The target is an HTH gntR-type domain-containing protein from Streptomycetaceae.

Here is its sequence: MAEYEWQRIARTIEEEIRSGRIPPGGALPGIVRLAEARGVADRTVRRALRDLRERGLIETLPHKGSFVVDPLPSTTAPEADQPSG

And here is our starting antibody Fv, numbered sequentially along each chain: VH: EVQLQESGPSLVKPSQTLSLTCSVTGDSVIRGSRSWIRKFPGNKLEYMGYITLSGNTDYHPSLKSRISITRDTSKNQHYLQLSSVTTEDTATYYCANESGSYWGEGTLVTVSA VL: DIVLTQSPATLSVTPGDSVSLSCRASQSVHDELHWYQQKSHESPRLLIKYADELASGIPSRFSGSGSGTDFTLSINSVETEDFGMYFCQQTELAPFTFGGGTKLEIK

Predicted complex (target, then binder):
């Protein structure tokens, strides 16, 4: 199946995180700057960041932005929304 | 099955510190932020604050001088300390996970002389 | 702070009716708007996340719509178990805030 744009953005940011280009505790650019830099809509970046946050790779701090989690988790599966079968 | 449970005293005197513990059971993976929310008489909900996996906190501005949220990931617990309480702090206190998909049962705390 | 205004305050209906509950934000929250149900003596239950995503295990008669400042929770064919309080919550800007609630009650 084809990769959606938000999946590509999430994957490339994850690569930067895991390579250390954005180190643990490091700040990500804001949504507008990321969208501009990556040539995608703001909504696409917002969806990608949501994925990364649900997978425990980044955290968002009010009035400060999004930051790489310190320390990085060894595996990144989304936290369950509710118990499911 | 994942369960959250609040524990602590149900009655606290004015000027004392309210201390609550949230324990999570049935969950082998701890991720994301953990929060405290309270519901006042009259059905008003207030998001008190949260603590991230990395230990960073954010607090409601009206509580900032009196609130502390901490966590112990090895015990799968997080904690609320609210100092200098008044009768205005009487509420049902809930703990929850980041997405809001899991909430504790809630514990009524009454602040009374 | 972002104020969330819910209307109506009380909505009286007969089981089988379809209803819509409104939540209006004082400024844009994009899609960071979530809906909860709370019945008497129970904890809040997440129904809709991010304006329109149905939470896991929630019946398909619930749906959400809207973006920016105006949001709607819809219940198609209300069932007796649906009576209780409904709250919206925004997580766009700290402090995160809840609406004042809508009480859904039996007519």
């Amino acid at each position: 199946m084809a990769e959606y744009e938000w999946q590509r953005i999430a994957r490339t940011i994850e690569e930067e995180i895991r390579s250390g280009r954005i180190p643990p505790g490091g700040a990500l650019p804001g949504i507008v700057r990321l969208a501009e830099a990556r040539g995608v809509a703001d909504r696409t970046v917002r969806r990608a960041l949501r994925d990364l946050r649900e997978r425990g790779l980044i955290e968002t701090l009010p009035h400060k932005g999004s930051f790489v989690v310190d320390p990085l988790p060894s595996t990144t599966a989304p936290e369950a929304d509710q118990p499911s079968g | 099955e994942v369960q959250l449970q609040e524990s602590g005293p149900s009655l606290v005197k004015p000027s004392q510190t309210l201390s609550l513990t949230c324990s999570v059971t049935g969950d082998s993976v701890i991720r994301g932020s953990r929060s405290w929310i309270r519901k006042f008489p009259g059905n008003k909900l207030e998001y008190m604050g949260y603590i991230t996996l990395s230990g960073n906190t954010d607090y409601h501005p009206s509580l900032k001088s009196r609130i502390s949220i901490t966590r112990d990931t090895s015990k799968n617990q997080h904690y609320l300390q609210l100092s200098s309480v008044t009768t205005e702090d009487t509420a049902t206190y809930y703990c929850a996970n980041e997405s809001g998909s899991y909430w504790g049962e809630g514990t009524l705390v009454t602040v009374s002389a | 702070d972002i104020v969330l205004t819910q209307s109506p305050a009380t909505l009286s209906v007969t089981p089988g009716d379809s209803v819509s509950l409104s939540c209006r934000a004082s400024q844009s929250v994009h899609d960071e708007l979530h809906w909860y149900q709370q019945k008497s003596h129970e904890s809040p239950r997440l129904l809709i996340k991010y304006a329109d995503e149905l939470a896991s295990g929630i019946p398909s008669r619930f749906s959400g719509s809207g973006s920016g400042t105006d949001f709607t929770l819809s219940i198609n064919s209300v069932e007796t178990e649906d009576f209780g309080m409904y709250f919206c919550q925004q997580t766009e800007l700290a402090p995160f805030t809840f609406g004042g609630g809508t009480k859904l009650e039996i007519k």

All the structures and binding effects that follow are computed predictions, not laboratory measurements.

## Variant 1

We evaluate heavy-chain D58->Q + light-chain E53->V. This binder is predicted to bind more weakly than the starting design. Heavy-chain D58 rests against target P62, and light-chain E53 forms a salt bridge with target R50. Valine cannot keep that bridge, but the variant has no reliable placement, and we cannot separate the substitutions.

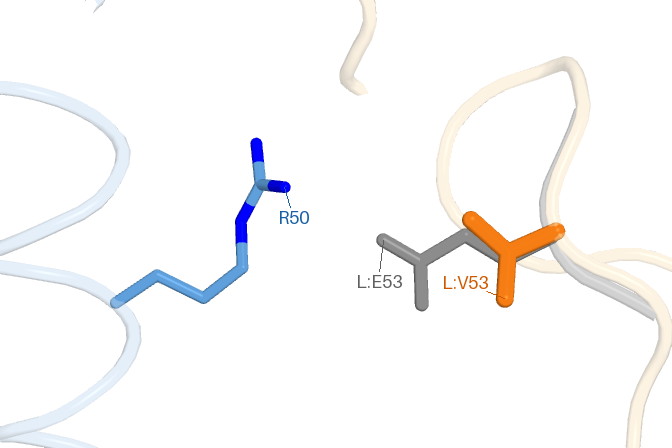
Light-chain E53->V near target R50, overlaid on the earlier pose, with the old side chain gray, the new one orange and the target blue. In every panel, a dashed line is a polar contact in that particular model; the text counts only contacts that most of the models share.

## Variant 2

Once heavy-chain S54->Y + light-chain S56->Q goes in, predicted binding is looser. Heavy-chain S54 hydrogen-bonds to target E59 and the D70 backbone; light-chain S56 meets target D81 and Q82. Larger residues may fit poorly, though the new complex is too uncertain to tell.

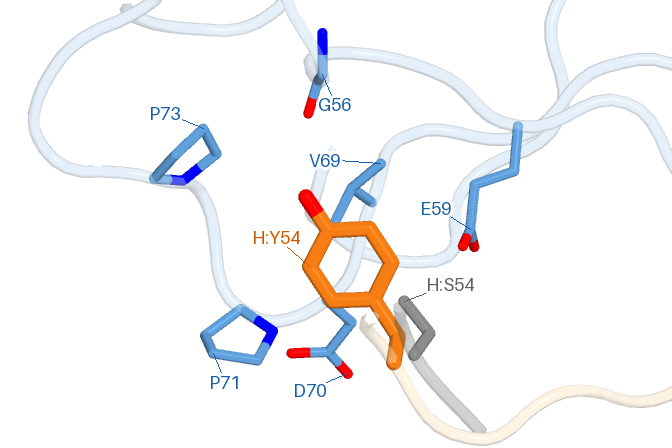
Heavy-chain S54->Y, overlaid on the earlier pose, among target residues including E59, V69 and D70.

## Variant 3

With light-chain K49->Y included, the binder is expected to underperform the starting design. This framework lysine makes a salt bridge with target D81. With neutral tyrosine, no dependable binding arrangement emerges, suggesting that the charge pair matters.

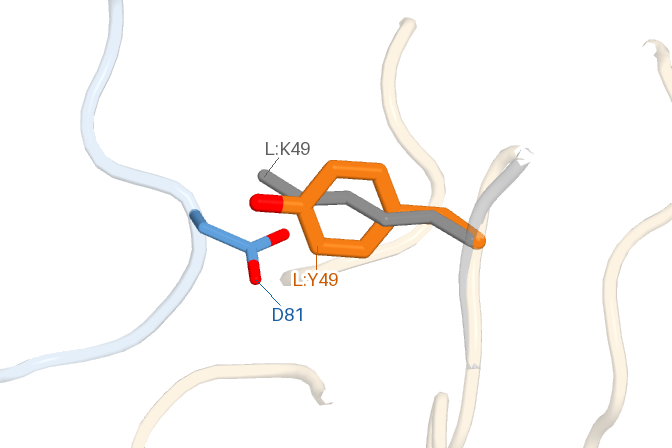
Light-chain K49->Y beside target D81, overlaid on the earlier pose.

## Variant 4

Next we evaluate heavy-chain E98->K. Modelled binding is weaker than at the start. The glutamate only grazes target R53 and E79, and the variant cannot be placed with confidence, so the contacts leave this result unexplained.

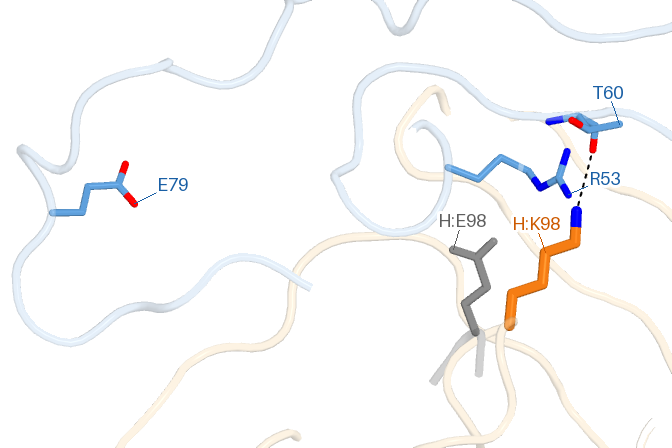
Heavy-chain E98->K with target R53, T60 and E79.

## Variant 5

Once we introduce heavy-chain L53->P + light-chain A94->G, the binder is predicted to hold the target far more tightly. Where heavy-chain L53 offers a backbone hydrogen bond to target E59, proline nestles against E59 and V69. Light-chain A94 leans on target P62, while glycine just brushes P62 and H63.

The binder also shifts, losing the salt bridge from heavy-chain R34 to target E79 and the packing of light-chain S56 against target Q82. Proline may stiffen its loop, and glycine may make room, but neither can claim the credit alone. We carry both forward in the best design so far.

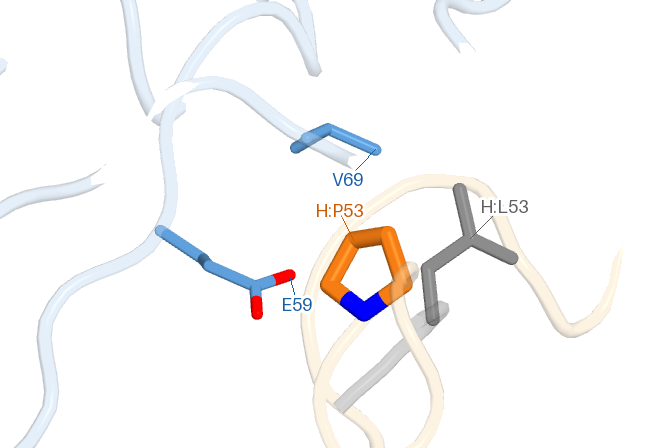
Heavy-chain L53->P with target E59 and V69.

## Variant 6

As long as light-chain G94->D is present, predicted binding falls far below the best design so far. Aspartate presses against target P62, which glycine only skims. Meanwhile, hydrogen bonds disappear between heavy-chain Y50 and the target T60 backbone, and between light-chain H30 and target R46. A charged side chain here plausibly disturbs the surrounding fit.

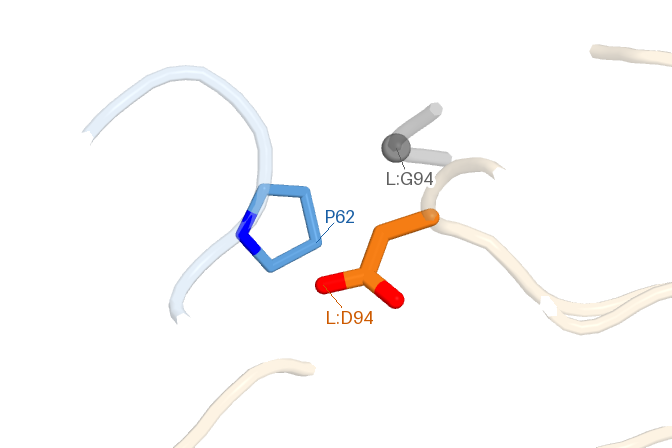
Light-chain G94->D beside target P62.

## Variant 7

We evaluate light-chain Y50->R. Computed binding is much weaker than for the best design so far. The tyrosine lies against target R50, so arginine puts positive charge beside positive charge. It does gain a salt bridge with target E54, but the binder shifts, and light-chain E53 loses its bridge to target R50. Repulsion probably outweighs the new pairing.

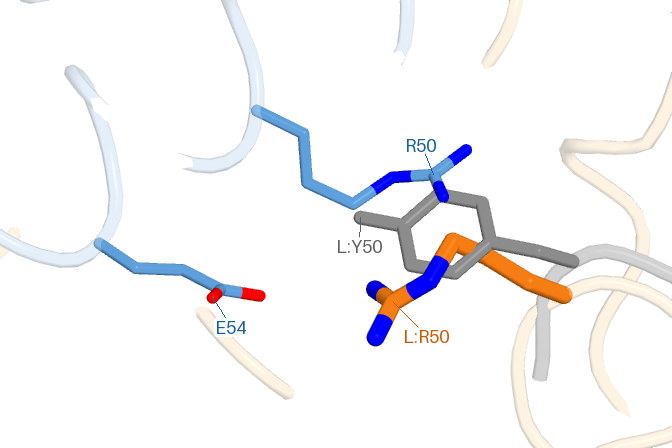
Light-chain Y50->R with target R50 and E54.

## Variant 8

Once light-chain L93->D is in place, predicted binding tightens. Leucine hardly reaches target H63, whereas aspartate hydrogen-bonds to it, and heavy-chain Y50 gains packing against target L61. A polar partner seems to suit this histidine, and we keep the substitution.

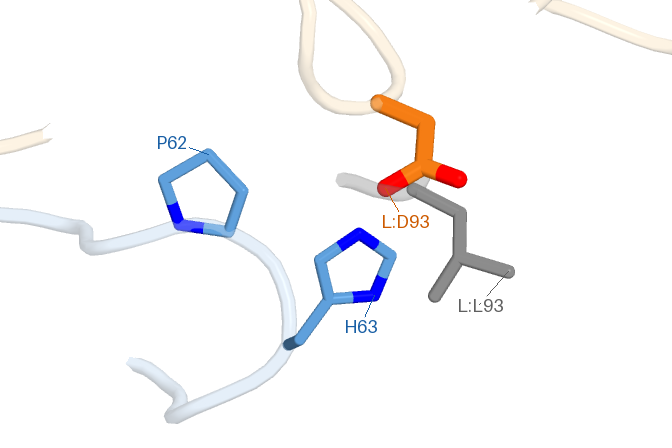
Light-chain L93->D with target P62 and H63.

## Variant 9

With heavy-chain D58->Y included, the binder is expected to outbind the best design so far. Both residues contact target P62, but an aromatic ring offers proline a broad, flat face, which may explain the gain. Notice that it comes even though light-chain D93 loses its hydrogen bond to target H63. The tyrosine stays.

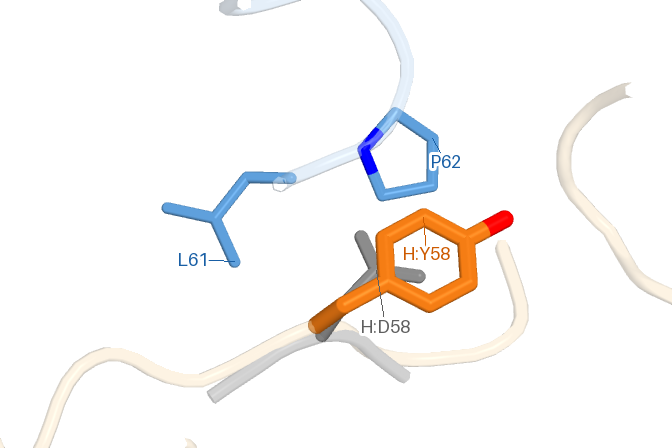
Heavy-chain D58->Y with target L61 and P62.

## Variant 10

Now we evaluate heavy-chain Y50->R + light-chain E92->V. This binder is predicted to bind far more weakly than the best design so far. Heavy-chain Y50 hydrogen-bonds to the target T60 backbone and covers L61 and P62, while light-chain E92 pairs with target R46. No trustworthy pose remains, and disrupting either site could be responsible.

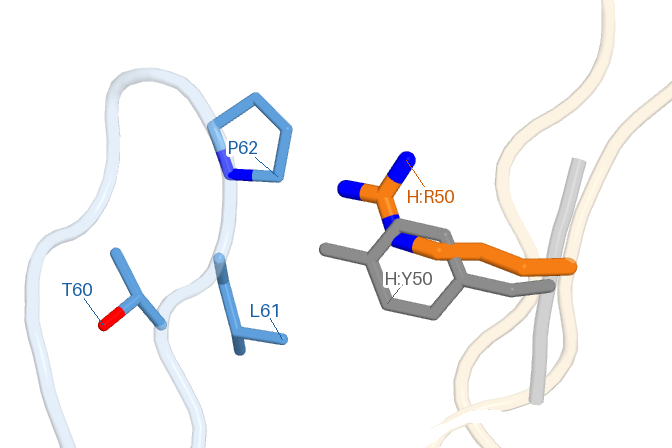
Heavy-chain Y50->R with target T60, L61 and P62.

## Variant 11

Once heavy-chain S54->F goes in, modelled binding is much looser. Phenylalanine keeps the backbone hydrogen bond to target E59 and lies against E59 and D70, but the serine hydroxyl's bonds to those residues are gone. The binder moves, and heavy-chain P53 loses its packing against target E59. Together with the earlier tyrosine variant, this suggests the position needs something small and polar.

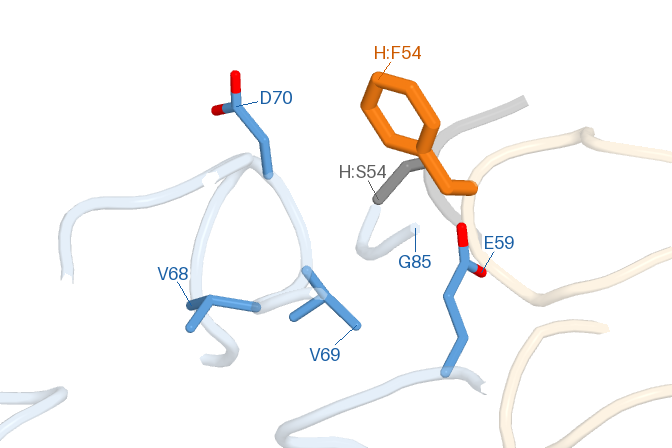
Heavy-chain S54->F among target residues including E59, V69 and D70.

## Variant 12

With heavy-chain T57->F + heavy-chain S99->N, the binder is predicted to track the best design so far closely. Position 57 only grazes target L61 with either side chain, and position 99 gives up faint contact with target A80 and D81. Both look peripheral, and we keep neither substitution.

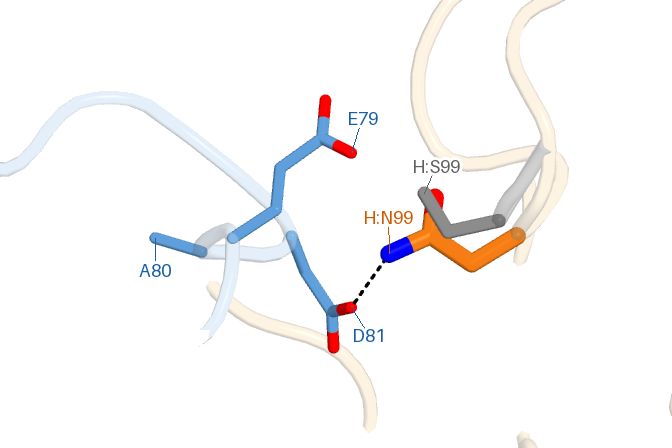
Heavy-chain S99->N with target E79, A80 and D81.

## Variant 13

We evaluate light-chain S56->L. Computed binding is about as strong as for the best design so far. In that design, the serine is back against target Q82. Leucine finds no lasting contact and the binder shifts, so this packing appears dispensable. We stay with serine.

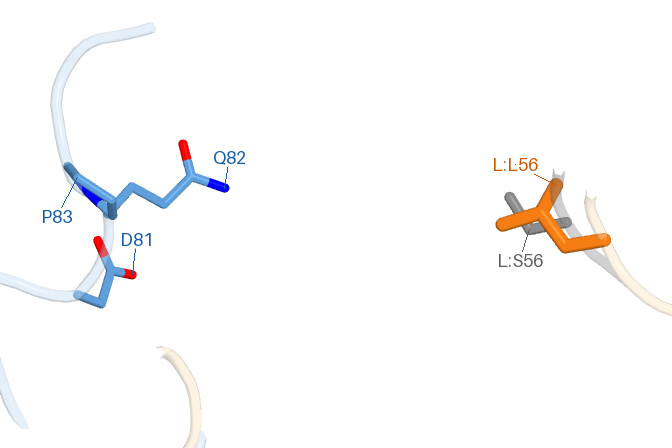
Light-chain S56->L with target D81, Q82 and P83.

## Variant 14

Once heavy-chain S99->N is made on its own, the binder is expected to bind much as before. Again, the marginal contacts with target A80 and D81 vanish at no apparent cost. We do not carry it forward.

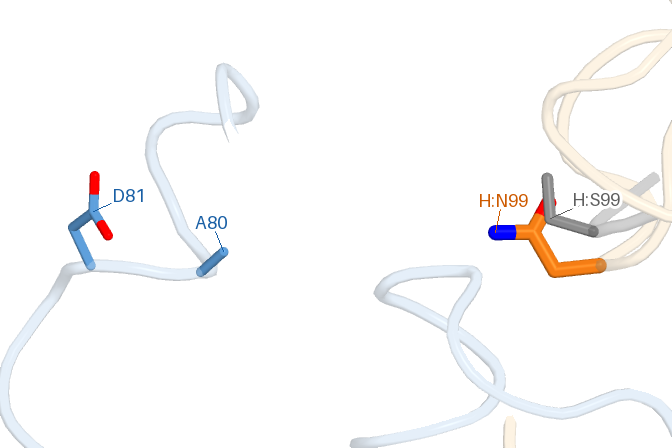
Heavy-chain S99->N with target A80 and D81.

## Variant 15

As long as heavy-chain T52->E is included, the binder is predicted to fall far short of the best design so far. Threonine sits against target E59 and hydrogen-bonds to it. Glutamate would likely repel that residue, and the binder takes a different pose altogether, with the new side chain near another negative charge, target E5.

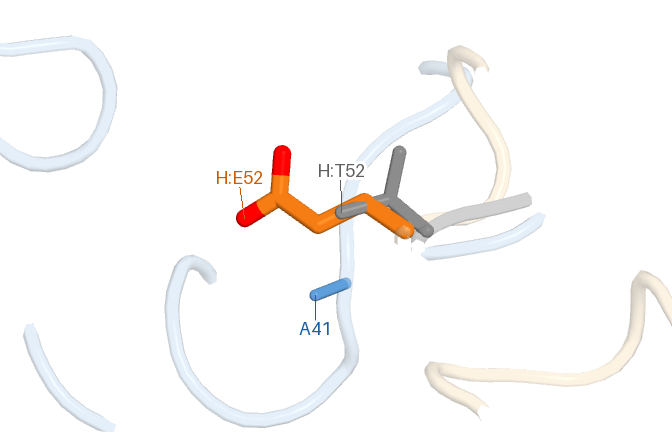
Heavy-chain T52->E with target A41, the old binder overlaid on the new pose.

## Variant 16

We evaluate heavy-chain T52->Y + light-chain E92->Y. Predicted binding is far weaker than for the best design so far. The substitutions replace a compact hydrogen-bonding partner for target E59 and a salt-bridge partner for target R46. Added bulk or lost charge could each matter, but no convincing complex forms to tell us.

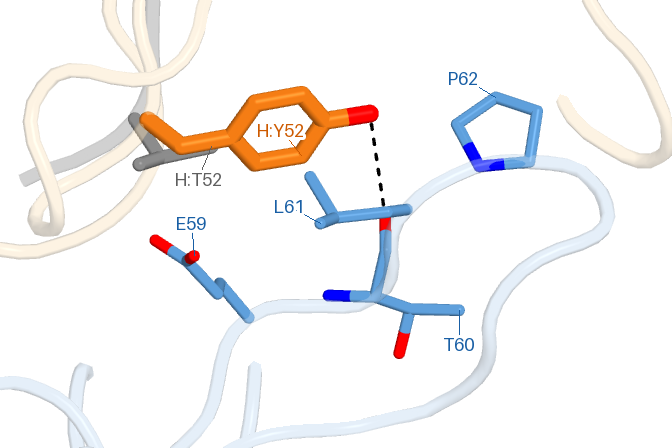
Heavy-chain T52->Y with target E59 through P62.

## Variant 17

Once heavy-chain T52->G + light-chain E32->W goes in, computed binding is much looser. Glycine has no side chain to offer target E59, and bulky tryptophan replaces a glutamate that only brushes target R50. The placement is uncertain, and either could contribute, although every variant lacking this threonine fares much worse.

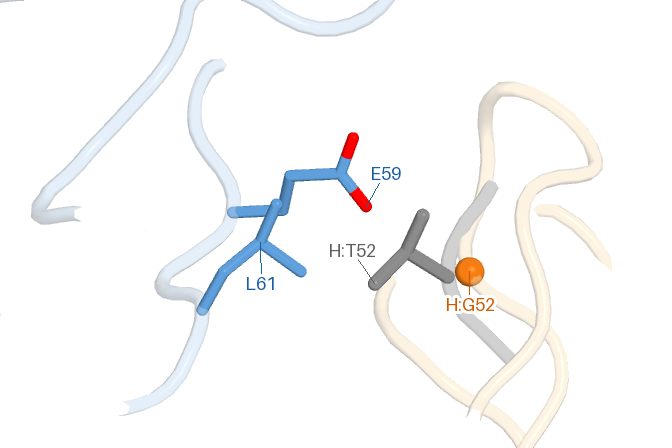
Heavy-chain T52->G with target E59 and L61.

## Variant 18

With light-chain D93->E included, predicted binding stays close to the best design so far. At this stage, either acid makes only glancing contact with target H63, so the extra length seems immaterial. We retain aspartate.

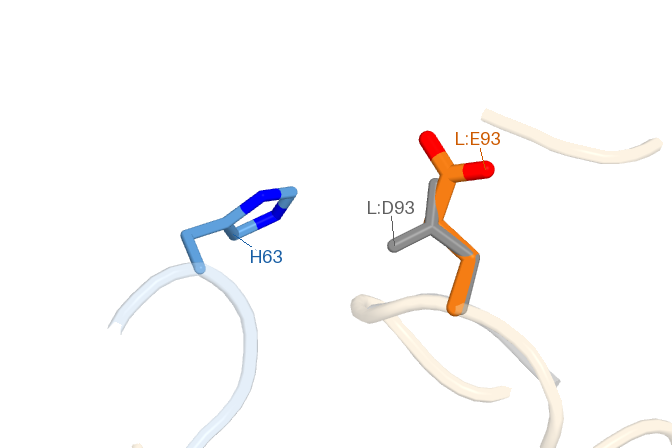
Light-chain D93->E beside target H63.

## What this target wants

The best design overall is variant 9, carrying heavy-chain L53->P + heavy-chain D58->Y + light-chain L93->D + light-chain A94->G. It is predicted to bind far better than the start, with a confidently modelled interface.

Here is its sequence: VH: EVQLQESGPSLVKPSQTLSLTCSVTGDSVIRGSRSWIRKFPGNKLEYMGYITPSGNTYYHPSLKSRISITRDTSKNQHYLQLSSVTTEDTATYYCANESGSYWGEGTLVTVSA VL: DIVLTQSPATLSVTPGDSVSLSCRASQSVHDELHWYQQKSHESPRLLIKYADELASGIPSRFSGSGSGTDFTLSINSVETEDFGMYFCQQTEDGPFTFGGGTKLEIK

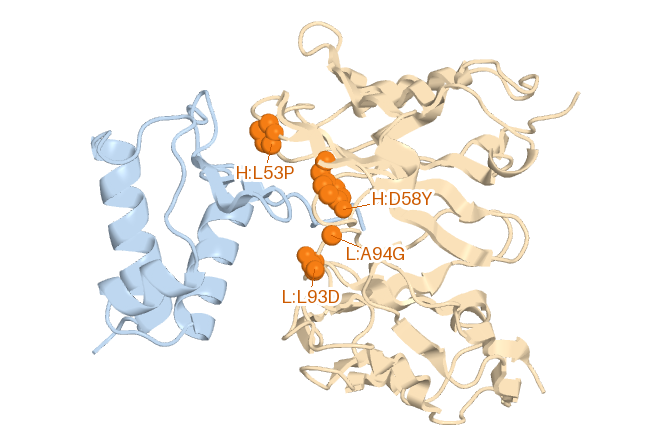
The whole final complex, with the target pale blue, the binder pale orange and side chains that differ from the start as orange spheres.

So what do the predictions favor? First, they favor a close fit to the target stretch from E59 to H63. Around target E59, that means small hydrogen-bonding residues, heavy-chain T52 and S54, supported by heavy-chain P53 and N56. Over target L61 and P62, it means aromatic rings, heavy-chain Y50 and Y58. Beside target H63, it means an acid at light-chain 93, with glycine preferred to aspartate at 94.

Second, they favor complementary charges. Light-chain E92 faces target R46, light-chain D31 pairs with target R50 while light-chain Y50 lies against it, and light-chain K49 meets target D81.

Heavy-chain 57 and 99 and light-chain 56 tolerate the substitutions that leave the rest of this interface in place, but gain nothing. What the predictions steer us away from is bulk or negative charge beside target E59, positive charge beside target R50, and giving up the lysine that pairs with target D81.